# Reworking a minibinder against a Microbacterium glutaminase

The target was a glutaminase from Microbacterium, or possibly one domain of it. Its binding site combined an arginine-rich patch with exposed strand residues and a C-terminal helix.

Target sequence: MEDLPTLLRETRERLAAVPRARLGEVRGPGRIRRLFGGRPVIAPADKVWHLGVLLVGEADVWATGTVLRAEREVIRGYSAESQRERAVIRGMAFRGGFATGETFHVEWSPIDVERITSGGSSGPVTWDGERLMLRWSPAGFLTPLADYLDERIRLAQG

Starting minibinder, 74 residues: MNAQELTYDFTDAMYDAKSKAEARRAFRKFKRDAAAIGYPLADSNFDLFYEAAKNGKLNLEMLYEATRRERRRQ

Folding the sequences together gives this model.
């Protein structure tokens, strides 16, 4: 009978000396600013440790999305649409207050710890009997959450 | 630099590469740096990572799985 809050507390304790990055949160211009050409930005939000498919904050946890580094947008000939899209997102973070080169996370999704504690699933986290399991790959393979956390904590510690 | 920071640098370089040659140079650097801290890779991993980056799917899990496979082979 594993307890997700306990696993997360132990995880945070082991990571206490490891620097955190930030979630990025999209902030749109208000209606008035939009009329004057205002554009959306990505502003710094919660501090998180990145543990593979998980983002662990001080009190919450998310499933990972895209990891980028902020950079002033430069207009150039892109060879792929994904390069153009990345450049736009990185520029939004720069305009939103991230420093050049600062790591940020977008397209993350919340994991409902309360639902899991009650026996449900949320995002990549589910149960196999009394063991917490994590879906870490597109193929749908599951691994014990405790083992996954242990490995990723060690990687984050260096 | 720890393994996670190396993977961020590598994925940025792969996503930003303007040619396959540029991507291969980034991969060679990453392979050297990762091996130096205990994370070996195979030369054949390059094509997998290059195609993944072109499709927006290159991520840490893919990189770590590649190192596990190479360790088992060695």
């Amino acid at each position: 009978m594993e307890d997700l809050p306990t696993l997360l507390r132990e995880t945070r304790e082991r990571l206490a000396a490891v620097p955190r990055a930030r979630l990025g949160e999209v902030r749109g211009p208000g209606r008035i600013r939009r009329l004057f050409g205002g554009r959306p930005v990505i502003a710094p939000a919660d501090k998180v440790w990145h543990l593979g498919v998980l983002l662990v904050g001080e009190a919450d946890v998310w499933a990972t999305g895209t990891v980028l580094r902020a950079e002033r947008e430069v207009i150039r000939g892109y060879s792929a649409e994904s390069q153009r899209e990345r450049a736009v997102i990185r520029g939004m973070a720069f305009r939103g207050g991230f420093a050049t080169g600062e790591t940020f996370h977008v397209e993350w999704s919340p994991i409902d710890v309360e639902r899991i504690t009650s026996g449900g699933s949320s995002g990549p986290v589910t149960w196999d009997g009394e063991r917490l399991m994590l879906r870490w790959s597109p193929a749908g393979f599951l691994t014990p959450l405790a083992d996954y956390l242990d490995e990723r904590i060690r990687l984050a510690q260096g | 630099m720890n393994a996670q920071e190396l993977t961020y640098d590598f994925t940025d370089a792969m996503y930003d590469a303007k040619s396959k040659a540029e991507a291969r140079r980034a991969f060679r650097k990453f392979k050297r740096d990762a091996a130096a801290i205990g994370y070996p890779l195979a030369d054949s991993n390059f094509d997998l990572f290059y195609e993944a980056a072109k499709n927006g799917k290159l991520n840490l899990e893919m990189l770590y799985e590649a190192t596990r496979r190479e360790r088992r082979r060695q």

The binder's first helix faced target His50, Arg69, Arg86 and Arg90, while its fourth helix met target Tyr148, Glu151, Arg152 and Leu155. All structures and binding effects were computed, not measured. Each mutant was made from, and compared with, the best design so far, called the template.

## 1. Binder positions 16 and 61

The first mutant carried asparagine in place of Asp16 and phenylalanine in place of Glu61. Asp16 had formed a salt bridge with target Arg90. Glu61 had touched target Val53, hydrogen-bonded to Tyr148 and paired with Arg152.

Against the template, the mutant was predicted to bind far more weakly. It could not be placed reliably on the target, perhaps because neither new side chain could balance an arginine's charge.

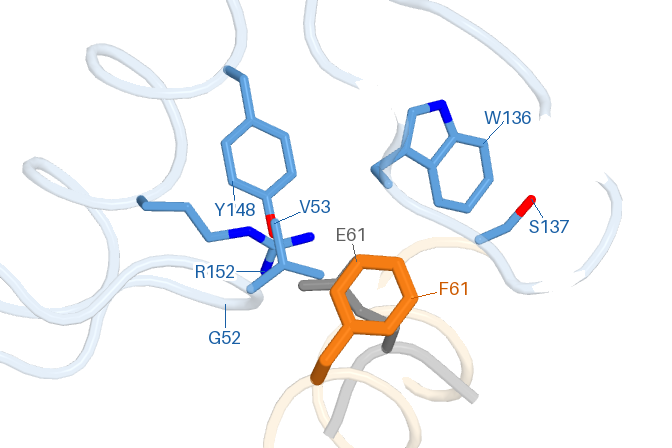
Phenylalanine (orange) in place of binder Glu61 (gray), with target residues including Tyr148 and Arg152 in blue. In every panel, a dashed line is a polar contact in that particular model; some don't hold up in repeat predictions, and the text doesn't count them.

## 2. Binder positions 39 and 64

Next came phenylalanine in place of Tyr39 and arginine in place of Tyr64. Both tyrosines had rested against target Leu155, and Tyr64 also against target Arg152.

The binder bearing these replacements was predicted to engage the target far less tightly than the template. Its position was uncertain, but arginine plausibly traded aromatic packing for repulsion from target Arg152.

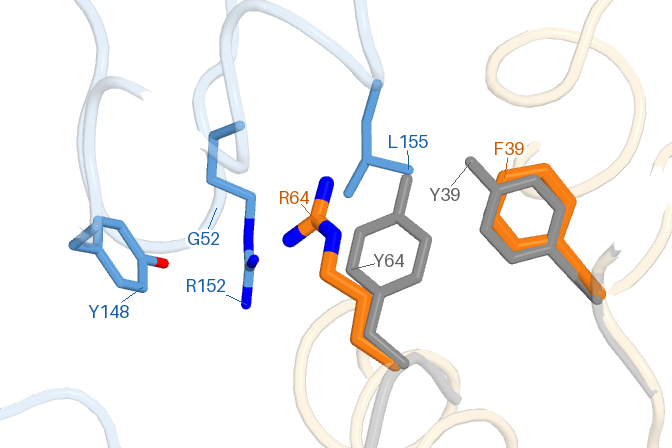
Phenylalanine and arginine in place of binder Tyr39 and Tyr64, laid onto the template's pose near target Arg152 and Leu155.

## 3. Binder positions 12 and 68

This mutant had asparagine in place of Asp12 and proline in place of Arg68. Asp12 had bridged target Arg69 and Arg86, while Arg68 had paired with target Glu151, close to the like-charged Arg152.

The modelled complex was likely looser than the template's. No dependable arrangement emerged. Asparagine removes a charge and proline disrupts helices, so either could have been responsible.

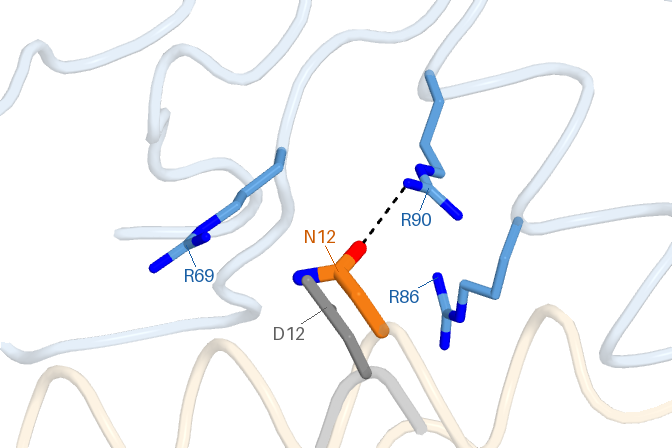
Asparagine in place of binder Asp12, with target Arg69, Arg86 and Arg90.

## 4. Binder positions 8 and 39

The replacements were phenylalanine in place of Tyr8 and asparagine in place of Tyr39. Tyr8 had hydrogen-bonded to target His50 and lain against Val67 and Thr103. Binder Tyr39, in a loop, had touched target Leu155.

The change hurt predicted binding. The new contacts were unresolved, though losing the Tyr8 hydroxyl or the Tyr39 ring could explain the decline.

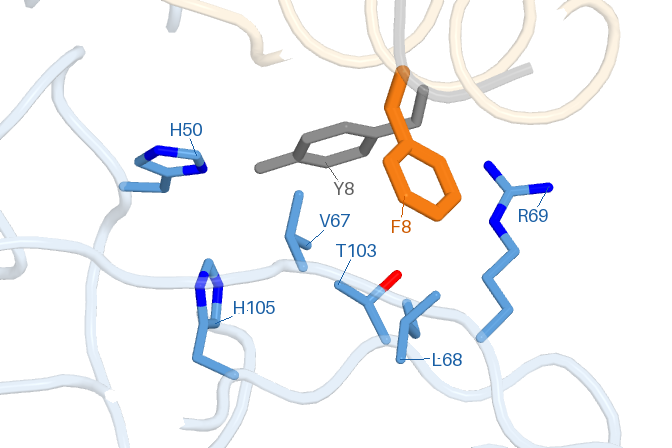
Phenylalanine in place of binder Tyr8, with target His50, Val67 and Thr103.

## 5. Binder positions 60 and 64

The fourth helix received serine in place of Leu60 and arginine in place of Tyr64. Leu60 had grazed target His50, and Tyr64 had covered target Arg152 and Leu155.

The main finding was a weaker predicted interaction. Again no clear placement emerged. Both mutants with binder Arg64 had lost ground, which cast suspicion on it without isolating it.

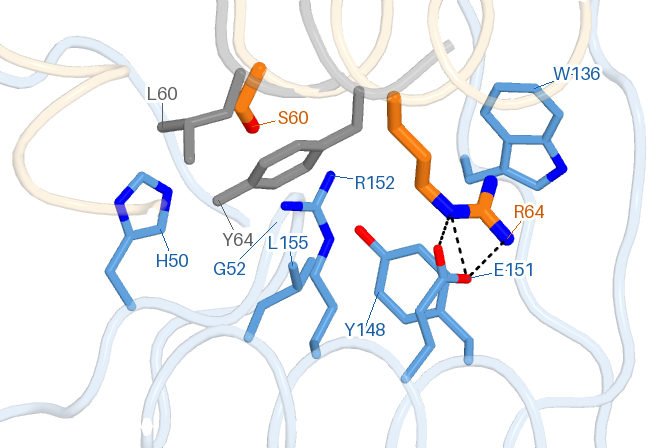
Serine and arginine in place of binder Leu60 and Tyr64, with target His50, Arg152 and Leu155.

## 6. Binder positions 9 and 61

Here the binder had glutamate in place of Asp9 and glutamine in place of Glu61. The original acids had paired with target Arg69 and Arg152, respectively.

Compared with the template, this mutant was expected to bind more weakly. Its geometry was uncertain, but even conservative replacements can matter: glutamate lengthens an acid's reach, and glutamine keeps the shape without the charge.

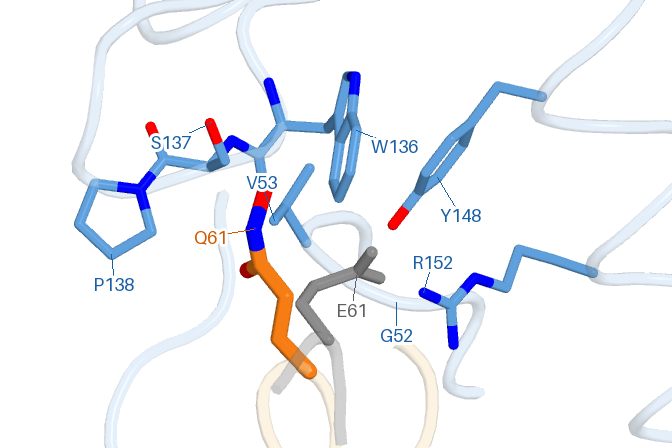
Glutamine in place of binder Glu61, with target Tyr148 and Arg152.

## 7. Binder positions 3 and 61

This mutant combined tyrosine in place of Ala3 with phenylalanine in place of Glu61. Ala3 had brushed target Leu155, while Glu61 had bonded to target Tyr148 and Arg152.

The resulting binder was predicted to hold the target far less tightly than the template. It found no convincing position. As in the first mutant, a nonpolar ring probably suited these polar partners poorly.

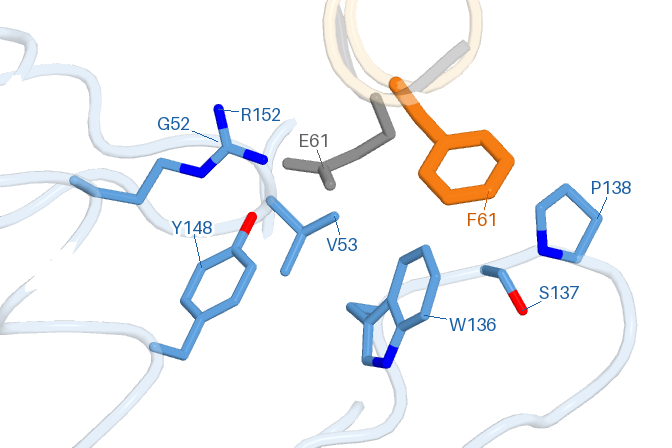
Phenylalanine in place of binder Glu61, with target Val53, Tyr148 and Arg152.

## 8. Binder positions 2 and 7

Serine was put in place of both Asn2 and Thr7. Asn2, in the N-terminal loop, had hydrogen-bonded to the backbone of target Ala156. Binder Thr7 had made no lasting contact.

The modelled complex was likely much tighter than the template's, and this mutant became the template. Ser2 only skimmed the target's C-terminus, but binder Gln4 gained hydrogen bonds to the backbones of target His50 and Leu155 and settled against Ala156. The smaller side chains may have let the first helix seat more closely.

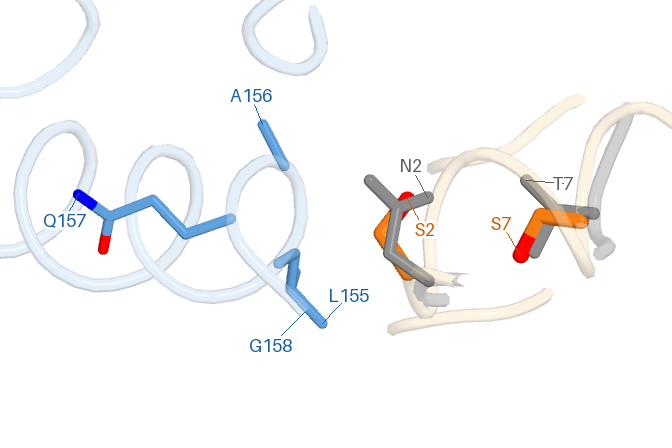
Serines in place of binder Asn2 and Thr7, with target Leu155 through Gly158.

## 9. Binder positions 8 and 64

The new template received glutamine in place of Tyr8 and isoleucine in place of Tyr64. Tyr8 had contacted target His50, Val67, Arg69 and Thr103, and Tyr64 had lain on target Arg152 and Leu155.

The change greatly hurt predicted binding. No trustworthy complex emerged, possibly because both contacting helices had lost a broad aromatic surface.

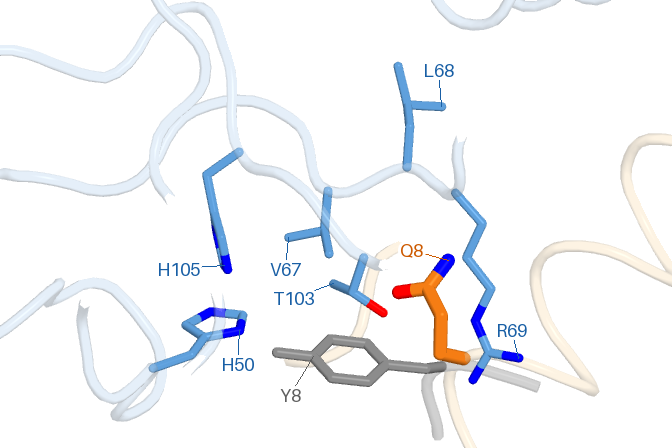
Glutamine in place of binder Tyr8, with target His50, Val67, Arg69 and Thr103.

## 10. Binder positions 65 and 67

This mutant had tyrosine in place of Glu65 and asparagine in place of Thr67, both in the fourth helix. Glu65 had just reached target Trp136, and Thr67 had no steady partner.

The result was a stronger predicted interaction, and both replacements were carried forward. Tyr65 lay against target Trp136, while Asn67 stayed uninvolved. Packing between aromatic rings was a reasonable explanation, though neither replacement was tested alone.

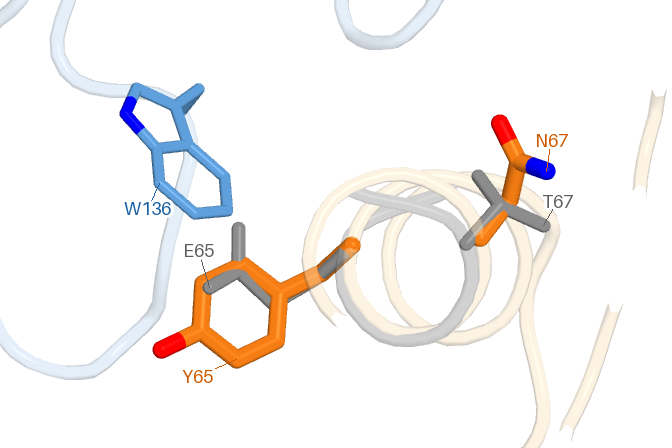
Tyrosine and asparagine in place of binder Glu65 and Thr67, with target Trp136.

## 11. Binder positions 4 and 68

Next came histidine in place of Gln4 and methionine in place of Arg68. Gln4 had contacted target His50, Leu155 and Ala156, and Arg68 had paired with target Glu151.

Set against the template, the mutant was predicted to bind far more weakly. His4 still touched target Ala156 but lacked the hydrogen bonds, and Met68 exchanged a salt bridge for contact with target Trp136. Binder Asp16 also lost target Arg86. New contacts with target Ser82 and Pro138 apparently could not repay these polar losses.

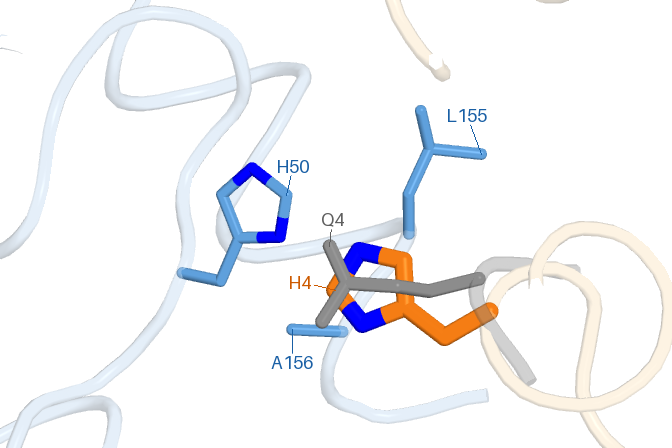
Histidine in place of binder Gln4, with target His50, Leu155 and Ala156.

## 12. Binder positions 3 and 15

The first helix received tyrosine in place of Ala3 and glutamate in place of Tyr15. Ala3 had grazed target Leu155, and Tyr15 had leaned on target Arg86.

The binder bearing this pair was expected to engage far less tightly than the template. Glu15 gained a salt bridge with target Arg86 and a backbone hydrogen bond to Gln83, but binder Tyr3 found no stable partner and Gln4 lost its contacts. Bulk at position 3 may have unseated the helix's start.

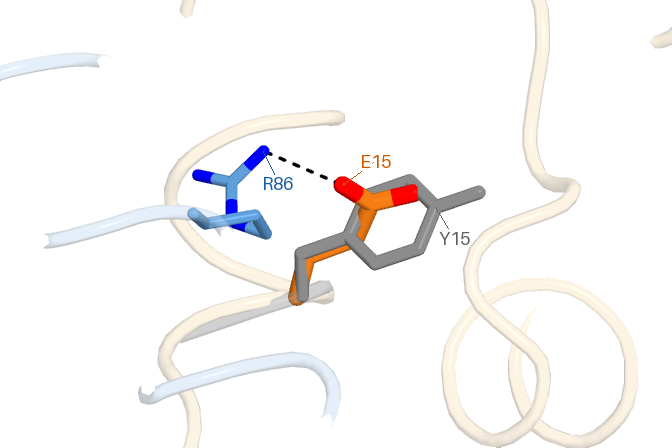
Glutamate in place of binder Tyr15, with target Arg86.

## 13. Binder positions 8 and 18

The replacements were methionine in place of Tyr8 and isoleucine in place of Lys18. Tyr8 had bonded to target His50 and covered the neighboring strands, while Lys18, in a loop, had no regular contact.

The modelled complex was likely much looser than the template's. Met8 touched target Val67, Leu68 and Arg69 but not His50 or Thr103, and binder Gln4 disengaged. Binder Asp16 gained hydrogen bonds to target Arg76 and Tyr78, suggesting that the helix had shifted unfavorably.

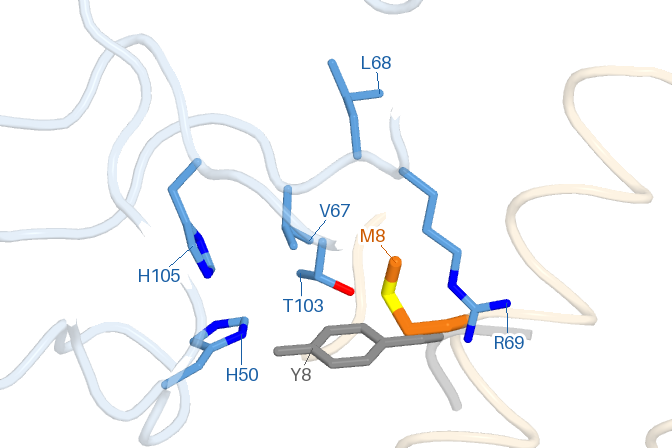
Methionine in place of binder Tyr8, with target His50, Val67, Leu68 and Arg69.

## 14. Binder positions 5 and 15

This mutant carried aspartate in place of Glu5 and glutamate in place of Tyr15. The old residues had brushed target Arg69 and rested on target Arg86, respectively.

The change hurt computed binding. Asp5 remained marginal, and Glu15 again bonded to target Arg86 and Gln83. The contacts did not explain the loss, a reminder that an added salt bridge need not help.

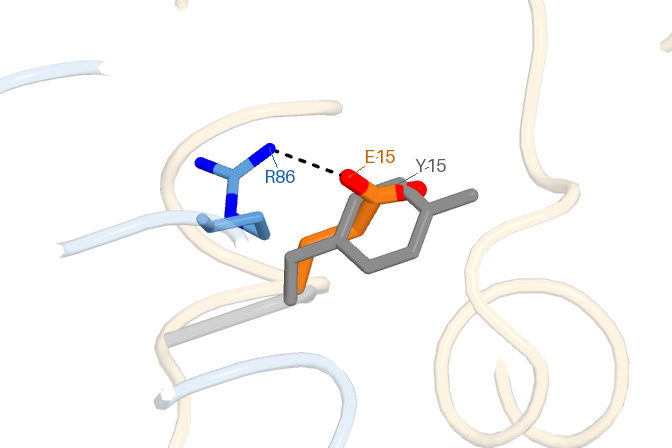
Glutamate in place of binder Tyr15, beside target Arg86.

## 15. Binder positions 3 and 60

Here the binder had leucine in place of Ala3 and isoleucine in place of Leu60. The originals had lightly touched target Leu155 and His50, respectively.

The upshot was a weaker predicted interaction. Ile60 sat more fully against target His50 and Leu3 remained peripheral, but binder Gln4 lost its contacts. This echoed mutant 12, hinting again that position 3 had little room.

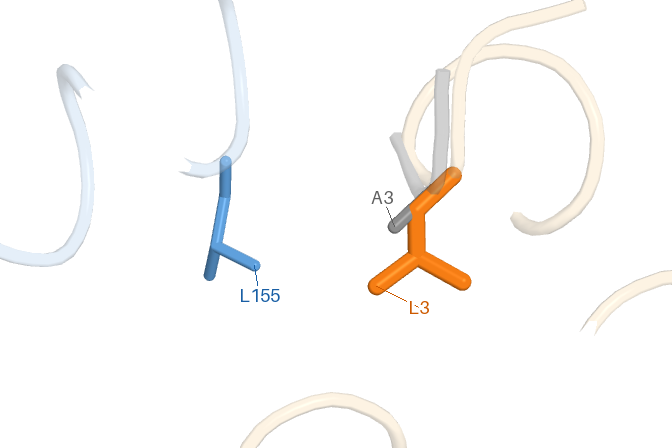
Leucine in place of binder Ala3, with target Leu155.

## 16. Binder positions 16 and 61

The template received histidine in place of Asp16 and tyrosine in place of Glu61. Asp16 had paired with target Arg86 and Arg90, and Glu61 had contacted target Gly52, Val53, Tyr148 and Arg152.

Relative to the template, the mutant was predicted to bind far more weakly. Like every mutant that removed either acid, it had no reliable placement, consistent with a need for negative charge opposite the arginines.

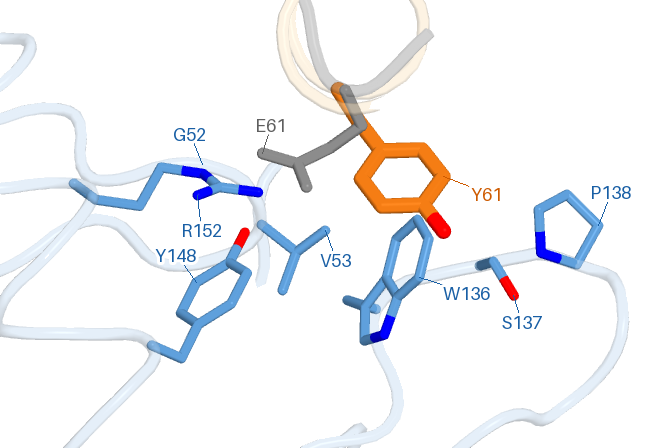
Tyrosine in place of binder Glu61, laid onto the template's pose near target Tyr148 and Arg152.

## 17. Binder positions 2 and 65

This mutant restored asparagine in place of Ser2 and glutamate in place of Tyr65. Ser2 had lain against target Ala156, and Tyr65 against target Trp136.

The binder bearing these reversions was predicted to engage far less tightly than the template. Asn2 regained its hydrogen bond and Glu65 still touched target Trp136, but binder Gln4 lost target Leu155 and Ala156. Binder Ser7 and Asn67 thus seemed insufficient to sustain the earlier gains.

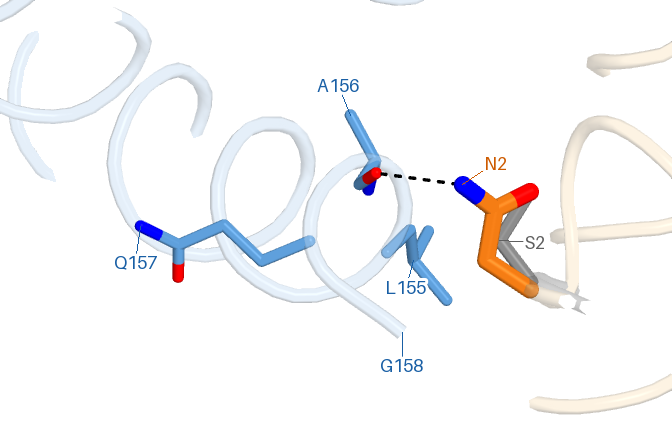
Asparagine in place of binder Ser2, with target Leu155 through Gly158.

## 18. Binder positions 37 and 41

The replacements were valine in place of Ile37, in the second helix, and phenylalanine in place of Leu41, in a loop. Neither original had steadily touched the target.

The modelled complex was likely tighter than the template's, and both replacements were kept. Neither made lasting target contact, yet binder Tyr64 gained packing against target Trp136 and Tyr148 and a hydrogen bond to Glu151. Binder Asp16 and Arg68 lost their bridges to target Arg86 and Glu151, and binder Glu61 its packing against target Tyr148. Repacking within the binder may have adjusted its fourth helix.

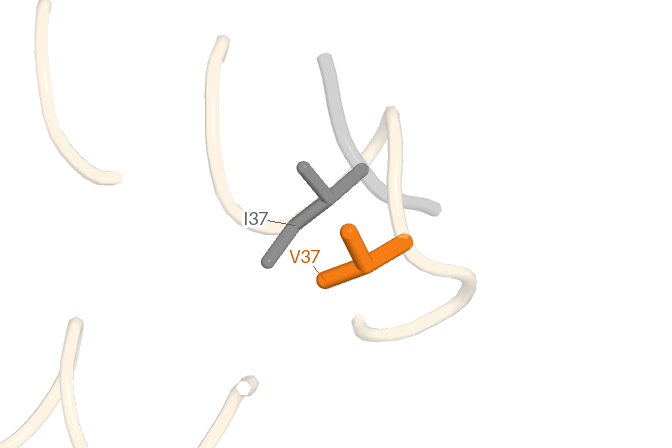
Valine in place of binder Ile37, with no target residue close enough to draw.

## What the predictions favor

Mutant 18 was the best design, with far better predicted binding than the start. It carried Ser2, Ser7, Val37, Phe41, Tyr65 and Asn67.

Final sequence: MSAQELSYDFTDAMYDAKSKAEARRAFRKFKRDAAAVGYPFADSNFDLFYEAAKNGKLNLEMLYYANRRERRRQ

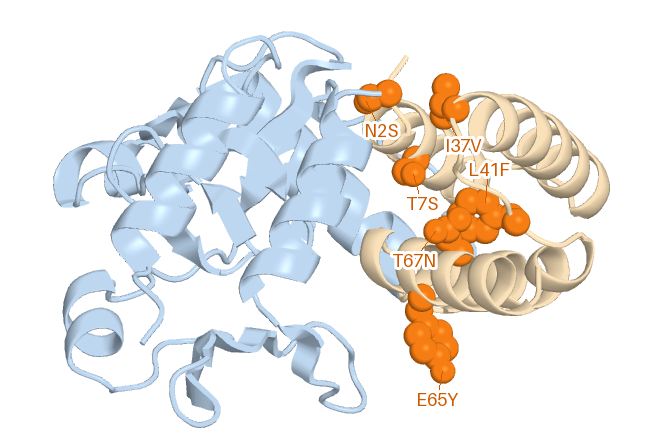
The final complex, with the target pale blue, the binder pale orange and the side chains that differ from the start as orange spheres.

Because replacements came in pairs, individual preferences remain inferences. Along the binder's first helix, the predictions favor small residues at positions 2 and 3, Gln4 bonding to the target backbone, and Tyr8 supplying a ring and hydroxyl beside target His50. Acids at binder positions 9, 12 and 16 complement target Arg69, Arg86 and Arg90, with binder Tyr15 alongside.

In the fourth helix, they favor Glu61 opposite target Tyr148 and Arg152, and tyrosines at binder positions 64 and 65 around target Trp136. Binder Tyr39 adds cover for target Leu155. They disfavor neutralizing the interface acids, stripping the tyrosine rings, enlarging position 3, putting arginine at position 64 or introducing proline into the fourth helix.